Scientist: The serine that normally carries a phosphopantetheine arm marks our site on the polyketide-8 synthase acyl carrier protein from Actinomycetes.

The target is: MAEITDDIRERVKKIVCDILEVEPAELTETTVYTEEFGADSLAVIEILTALEDTLDVSIDQAEAPRMVSLAGIYDVLAEA

The starting nanobody is: QWQLVESGGGLVQAGGSLRLSCTASGFTLSSYYTGWYRQTAGNEREWVAFILSKDRLVYADSVEGRFTISRDNAKNTVYLQMNSLKPEDTAVYYCAAHSPYREGTPRIHYWGQGTPVTVSS

Backbone model:
Amino acid sequence: MAEITDDIRERVKKIVCDILEVEPAELTETTVYTEEFGADSLAVIEILTALEDTLDVSIDQAEAPRMVSLAGIYDVLAEA
Amino acid sequence: QWQLVESGGGLVQAGGSLRLSCTASGFTLSSYYTGWYRQTAGNEREWVAFILSKDRLVYADSVEGRFTISRDNAKNTVYLQMNSLKPEDTAVYYCAAHSPYREGTPRIHYWGQGTPVTVSS
């Protein structure tokens, strides 16, 4: 079981905020940004792709439905 | 001067096919995430198909299996092949290019003017 460090959590939040073009103060760990900000499924896949490139990991695209909040992303990354 | 120019829209009967083209000038299309959105009257624009990094092709659920996106780098052009068209595919189709995410670099977004597609029943 991979442990998600505070550094990784901060990097993930920055990537999500940058792609969604929202301020960090608007995004909590449980904010469902597809509902709160109207982010579409393309934005979720863009976040997935940016995380792969930035963190040098591989994420199955089938995980995209789980990656609609920071908490969901952390869960997916911990399972990798 | 940056520009995206769409073509290929028009009127077609349900079940028919159209091929949209979008040619970029002033930048190299393959350096960007490139694809298509569409917008119906009174609704927000929705994405349709995109080419992302490492040539990852993604499609909206509503069009998967019917639409195919491709790119010709020599012509700096992206295409959308639309088959088995339905009346609900009626929309203005917009070509778009978005810079890939890079930390510390502003995102760049280019948009075309749109090409209307009408699918009659």

Colleague: That serine is target S41, beside a hydrophobic patch flanked by acidic residues. Every structure and outcome here is predicted, not measured. Numbering is sequential along each chain, without an antibody scheme, and each step is compared with the parent, the best design so far.

Scientist: What does K54->Y in CDR2 do to target engagement?

Colleague: Probably nothing. The lysine grazes target D53, and tyrosine hydrogen-bonds to it without evident benefit.

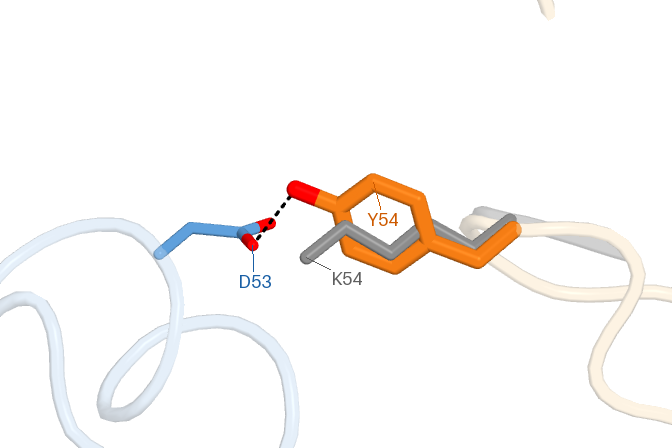
K54->Y beside target D53, with the old side chain gray, the new orange and target residues blue. The close-ups each come from a single predicted structure, whose polar contacts are dashed; the text follows the consensus of the predictions, so the two can differ.

Scientist: How would binding shift with Y33->F in CDR1 and F50->Y in CDR2?

Colleague: No shift is predicted. Position 33 still skims target E46 and T49, and either ring at 50 rests on target L42. Binder H98 gains a hydrogen bond to target E46.

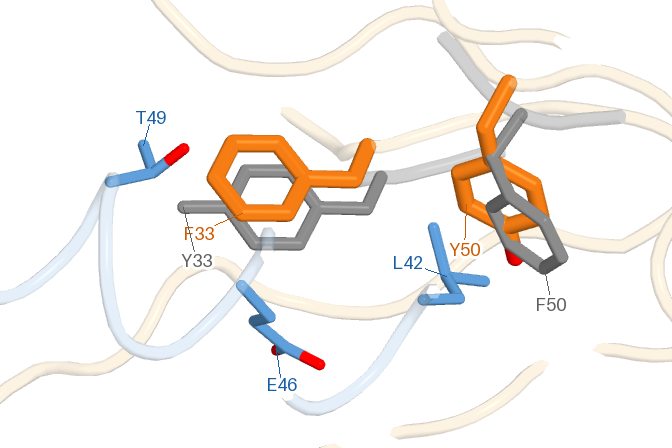
Y33->F and F50->Y with target L42, E46 and T49.

Scientist: Would K54->G make the binder better?

Colleague: Probably not; it looks unchanged. The light touch on target D53 disappears, so it seems dispensable.

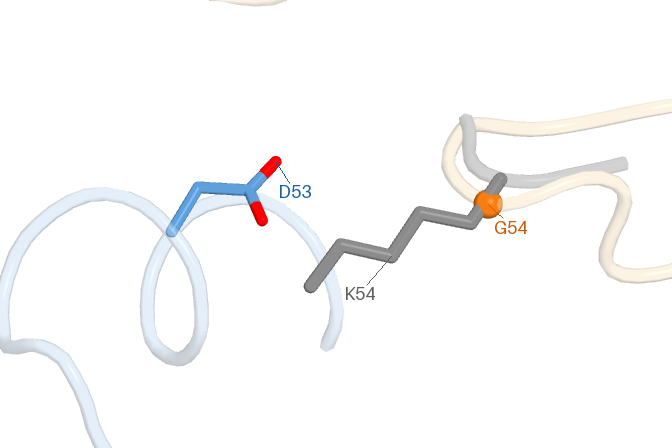
K54->G beside target D53.

Scientist: Is the V58->Q variant, in CDR2, stronger than the parent?

Colleague: No, it is predicted to be equivalent. Glutamine keeps valine's contact with target I45 and adds a hydrogen bond to target Q61, while binder E103 leaves target K14.

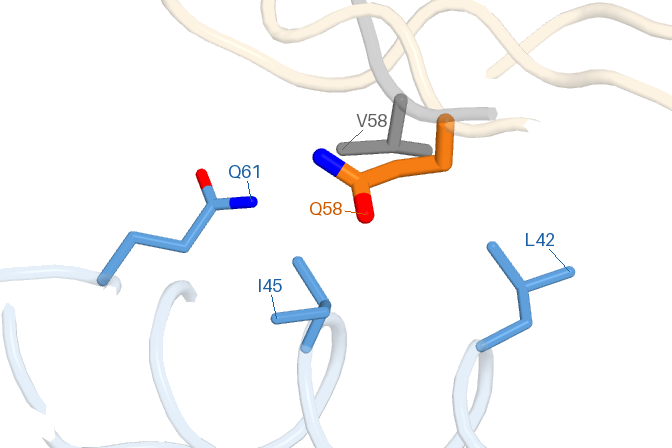
V58->Q with target L42, I45 and Q61.

Scientist: Are F50->L and R56->F, both in CDR2, tolerated without loss of affinity?

Colleague: No, predicted affinity falls. Leucine still meets target L42. Position 56 trades a salt bridge to target E52 and hydrogen bonds to T49 and Q61 for packing against I45 and Q61. Losing those polar links may hurt, but neither change is isolated.

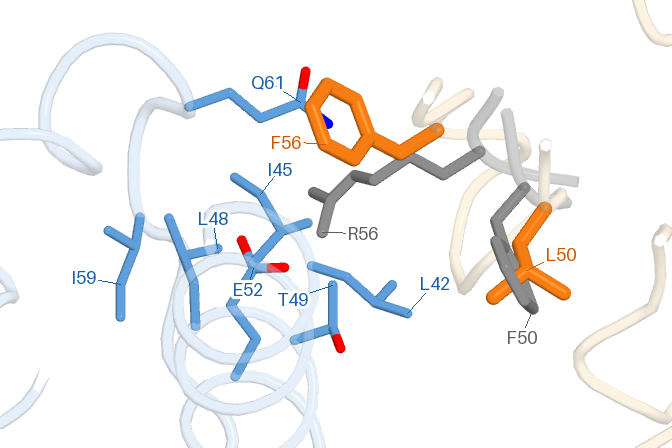
F50->L and R56->F with target L42, I45, T49, E52 and Q61.

Scientist: What does E103->R in CDR3 mean for engagement?

Colleague: No difference is expected. Glutamate lies against target K14, whereas arginine finds no lasting partner. Hydrogen bonds from binder R56 to target Q61 and binder Y101 to target D18 also go.

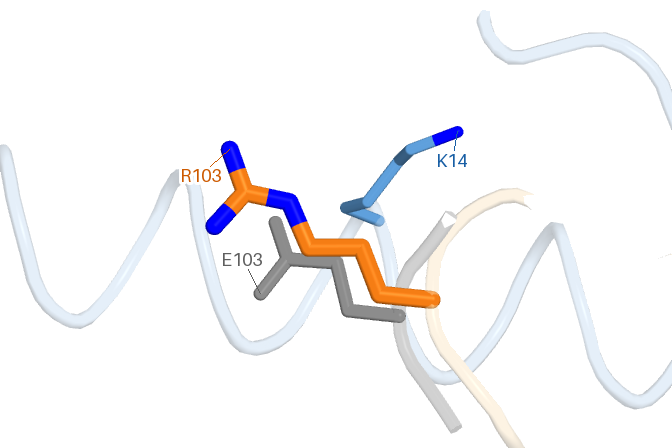
E103->R near target K14.

Scientist: How would binding respond to H98->Y in CDR3?

Colleague: Modelled binding stays level. Neither ring makes steady contact with the target.

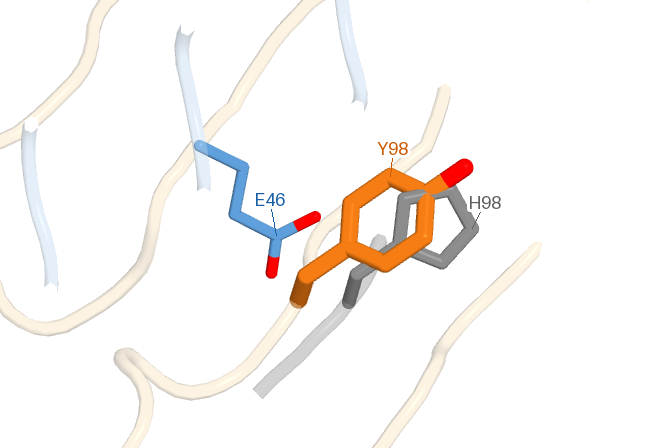
H98->Y near target E46.

Scientist: Would Y33->F alone improve the binder?

Colleague: Probably not; it looks the same. Tyrosine brushes target E46 and T49, while phenylalanine settles against E46 but offers its carboxylate no polar partner.

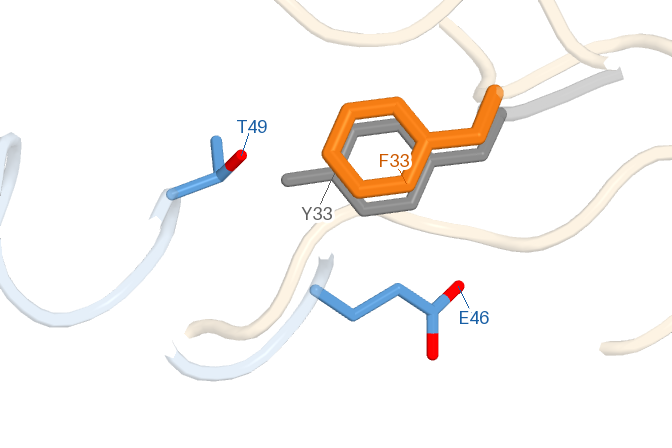
Y33->F with target E46 and T49.

Scientist: Does T105->L in CDR3 give a stronger binder?

Colleague: No, an equivalent one by prediction. Neither residue holds the target. Binder Y101 loses its hydrogen bond to target D18, and binder E103 its contact with target K14, at no apparent cost.

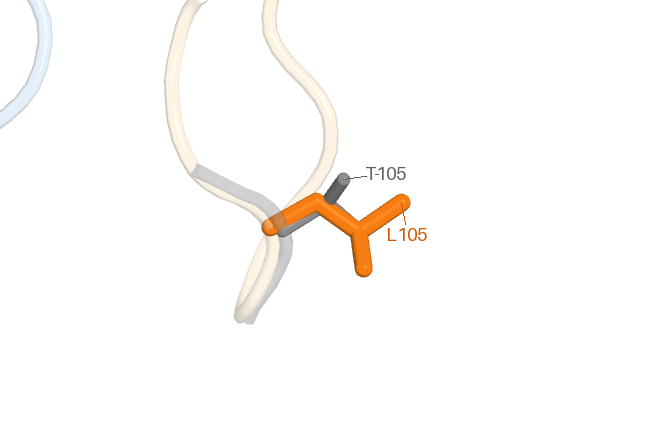
T105->L, with no target residue close enough to draw.

Scientist: Is Y33->H tolerated?

Colleague: Yes, and predicted affinity even improves, so this becomes the parent. Histidine sits against target E46, which tyrosine only brushes. Phenylalanine packs there too without benefit, so smaller size or polarity probably matters beside this acid.

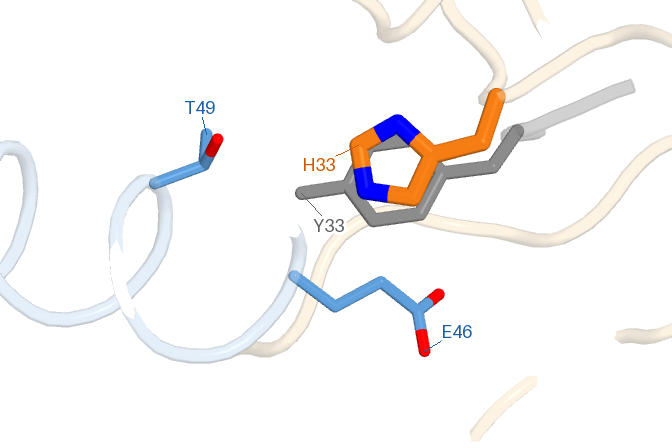
Y33->H with target E46 and T49.

Scientist: Predict the consequence of K54->L with Y101->F in CDR3.

Colleague: Probably no change in engagement. In this parent K54 forms a salt bridge with target D53, which leucine merely grazes. Phenylalanine keeps tyrosine's packing against target I15, D18, I19 and A50, but lacks the hydroxyl that bonds to D18. New hydrogen bonds from binder W47 and H109 to target S41 and E21, respectively, may compensate.

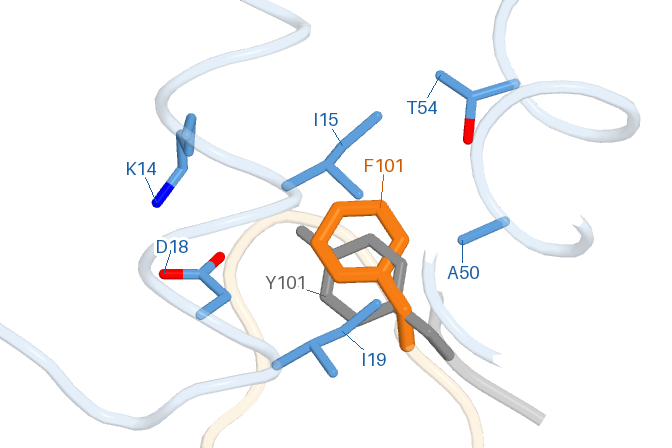
Y101->F with target I15, D18, I19 and A50.

Scientist: How would binding shift with H33->N plus D55->G in CDR2?

Colleague: It is predicted to hold steady. Asparagine replaces histidine's packing against target E46 with a hydrogen bond, consistent with a compact polar residue suiting this spot. Position 55 has no stable contact either way.

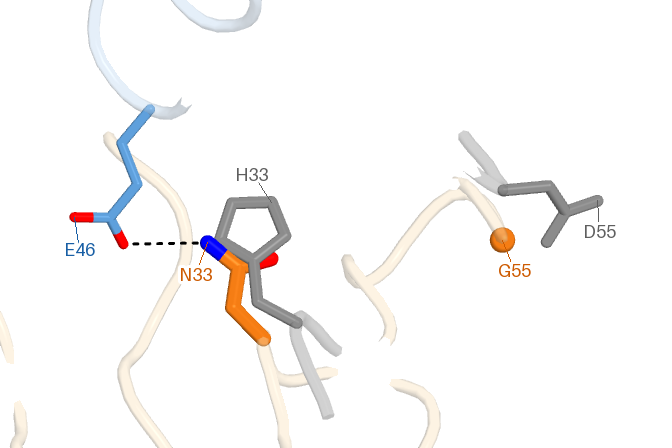
H33->N and D55->G with target E46.

Scientist: Would R56->K make it better?

Colleague: Probably not; it looks unchanged. Lysine keeps arginine's packing and hydrogen bond with target Q61 but loses the salt bridge to target E52. Keeping a positive charge near these acids may be enough.

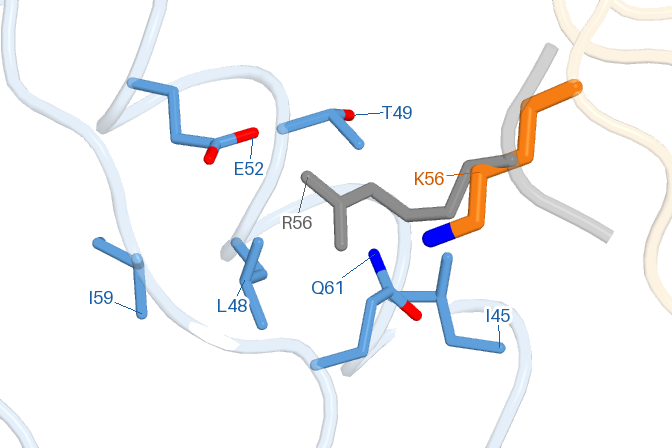
R56->K with target T49, E52 and Q61.

Scientist: Is the Y101->T variant stronger than the parent?

Colleague: Yes, it is predicted to be stronger, and it is carried forward. Tyrosine spans target I15, D18, I19 and A50, whereas threonine touches only I19. Binder H33 gains a hydrogen bond to target E46, binder W47 gains one to target S41, and binder R107 meets target I19, although CDR2 loses contacts with target I45 and Q61. Removing the bulky ring, which phenylalanine retains, may let the binder settle differently.

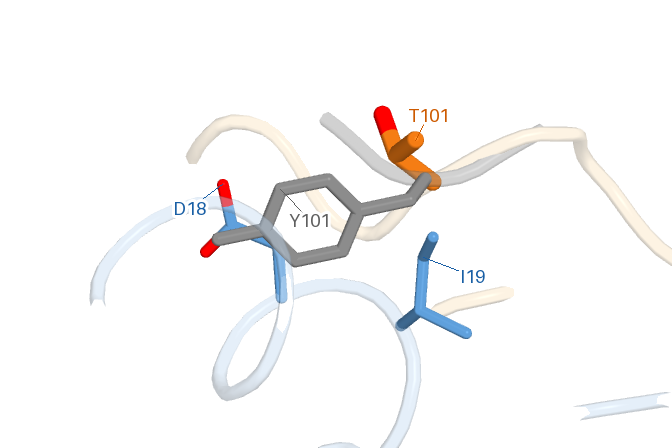
Y101->T with target D18 and I19, the old binder laid onto the new pose.

Scientist: Can the binder take R56->H with R107->K in CDR3 without losing affinity?

Colleague: No, computed affinity drops. Histidine contacts more of the target, including hydrogen bonds to E52 and Q61, but gives up the E52 salt bridge. Binder R107 bonds to target I19 and E21 and forms a salt bridge with E46, while lysine only grazes target D18. Binder H33 also loses target E46. Arginine's branched, multi-donor tip may sustain that network, though this step cannot separate the two changes.

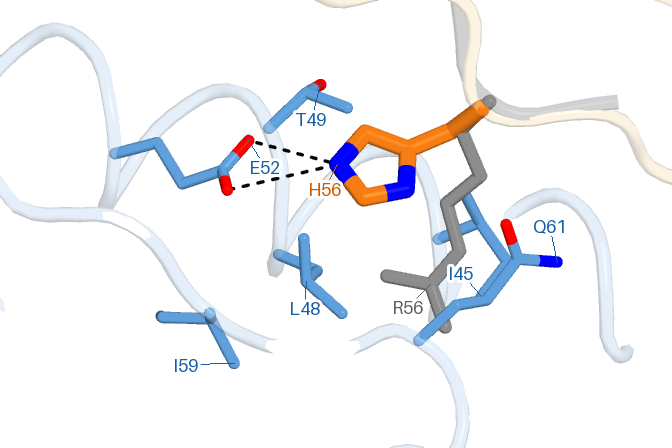
R56->H with target I45, T49, E52 and Q61, the old binder laid onto the new pose.

Scientist: What would L52->W in CDR2 do to engagement?

Colleague: It is predicted to become far weaker. Leucine rests on target E46, and tryptophan spreads across target L42, I45, E46 and T49. Hydrogen bonds from binder H33 to target E46 and binder H109 to target E21 vanish, suggesting that the bulk disturbs the surrounding fit.

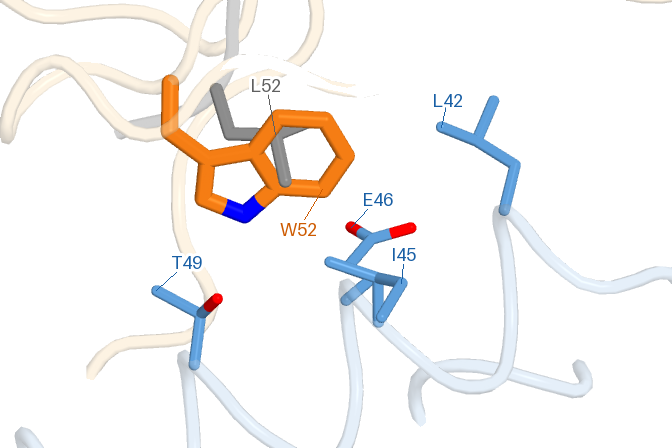
L52->W with target L42, I45, E46 and T49.

Scientist: And how would binding shift with L52->N?

Colleague: It is expected to weaken greatly. No reliable pose emerges, so contacts cannot explain it. Taken with tryptophan, it suggests that leucine's place against target E46 needs both moderate size and hydrophobicity.

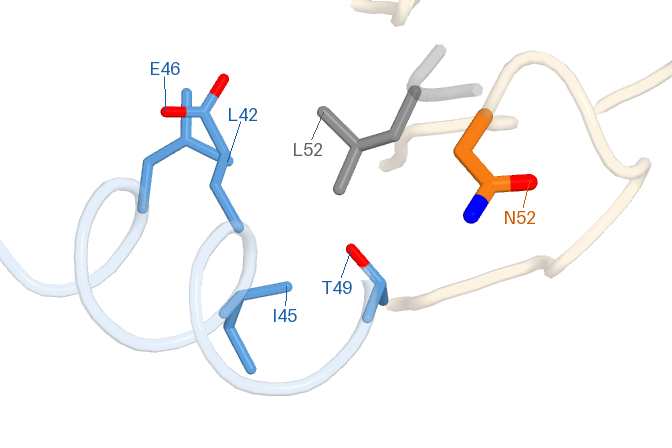
L52->N with target L42, I45, E46 and T49.

Scientist: Would H98->K with H109->K, both in CDR3, make the binder better?

Colleague: Probably, yes, and both are kept. Position 98 goes from no steady contact to a salt bridge with target E46, and 109 turns its hydrogen bond with target E21 into a salt bridge. Binder R102 also gains hydrogen bonds to the backbone of target D18 and V22, and packs against E21. Long, positive side chains plausibly suit these acids, but neither change earns the credit alone.

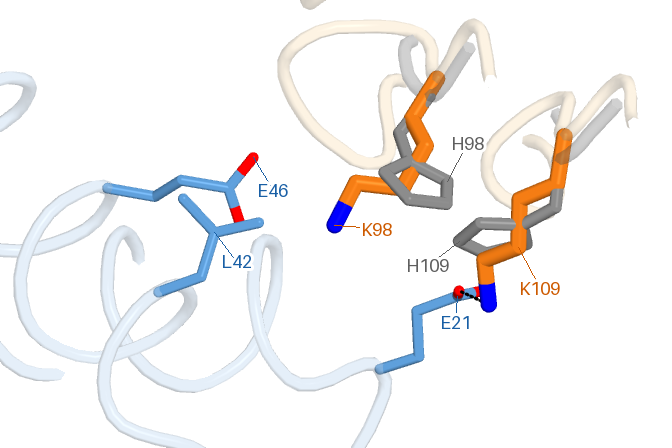
H98->K and H109->K with target E21, L42 and E46.

Scientist: Which design is best overall?

Colleague: The one carrying Y33->H, H98->K, Y101->T and H109->K. It is predicted to be far better than the start, with a confidently modelled interface.

Its sequence is: QWQLVESGGGLVQAGGSLRLSCTASGFTLSSYHTGWYRQTAGNEREWVAFILSKDRLVYADSVEGRFTISRDNAKNTVYLQMNSLKPEDTAVYYCAAKSPTREGTPRIKYWGQGTPVTVSS

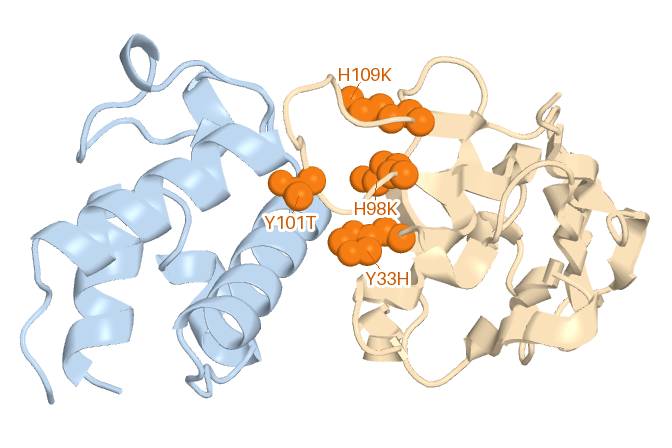
The final complex, with the target pale blue, the binder pale orange and side chains that differ from the start as orange spheres.

Scientist: So what does this target want from a binder?

Colleague: The predictions favor positive and polar side chains around a small hydrophobic center. Target E46 is the hub, met by binder H33, L52, K98 and R107. Binder F50 and framework W47 cover target L42, with W47 also reaching target S41 and I45. On one flank, binder R102 and K109 pair with target D18, E23 and E21. On the other, binder R56 and K54 pair with target E52 and D53, though K54 looks replaceable.

They favor a compact polar residue at binder position 33, leucine at 52, threonine over an aromatic at 101, and the lysine pair at 98 and 109. Less certainly, they favor keeping a positive charge at 56 and arginine at 107. They argue most strongly against a bulky or polar replacement at 52, even one that touches more of the target.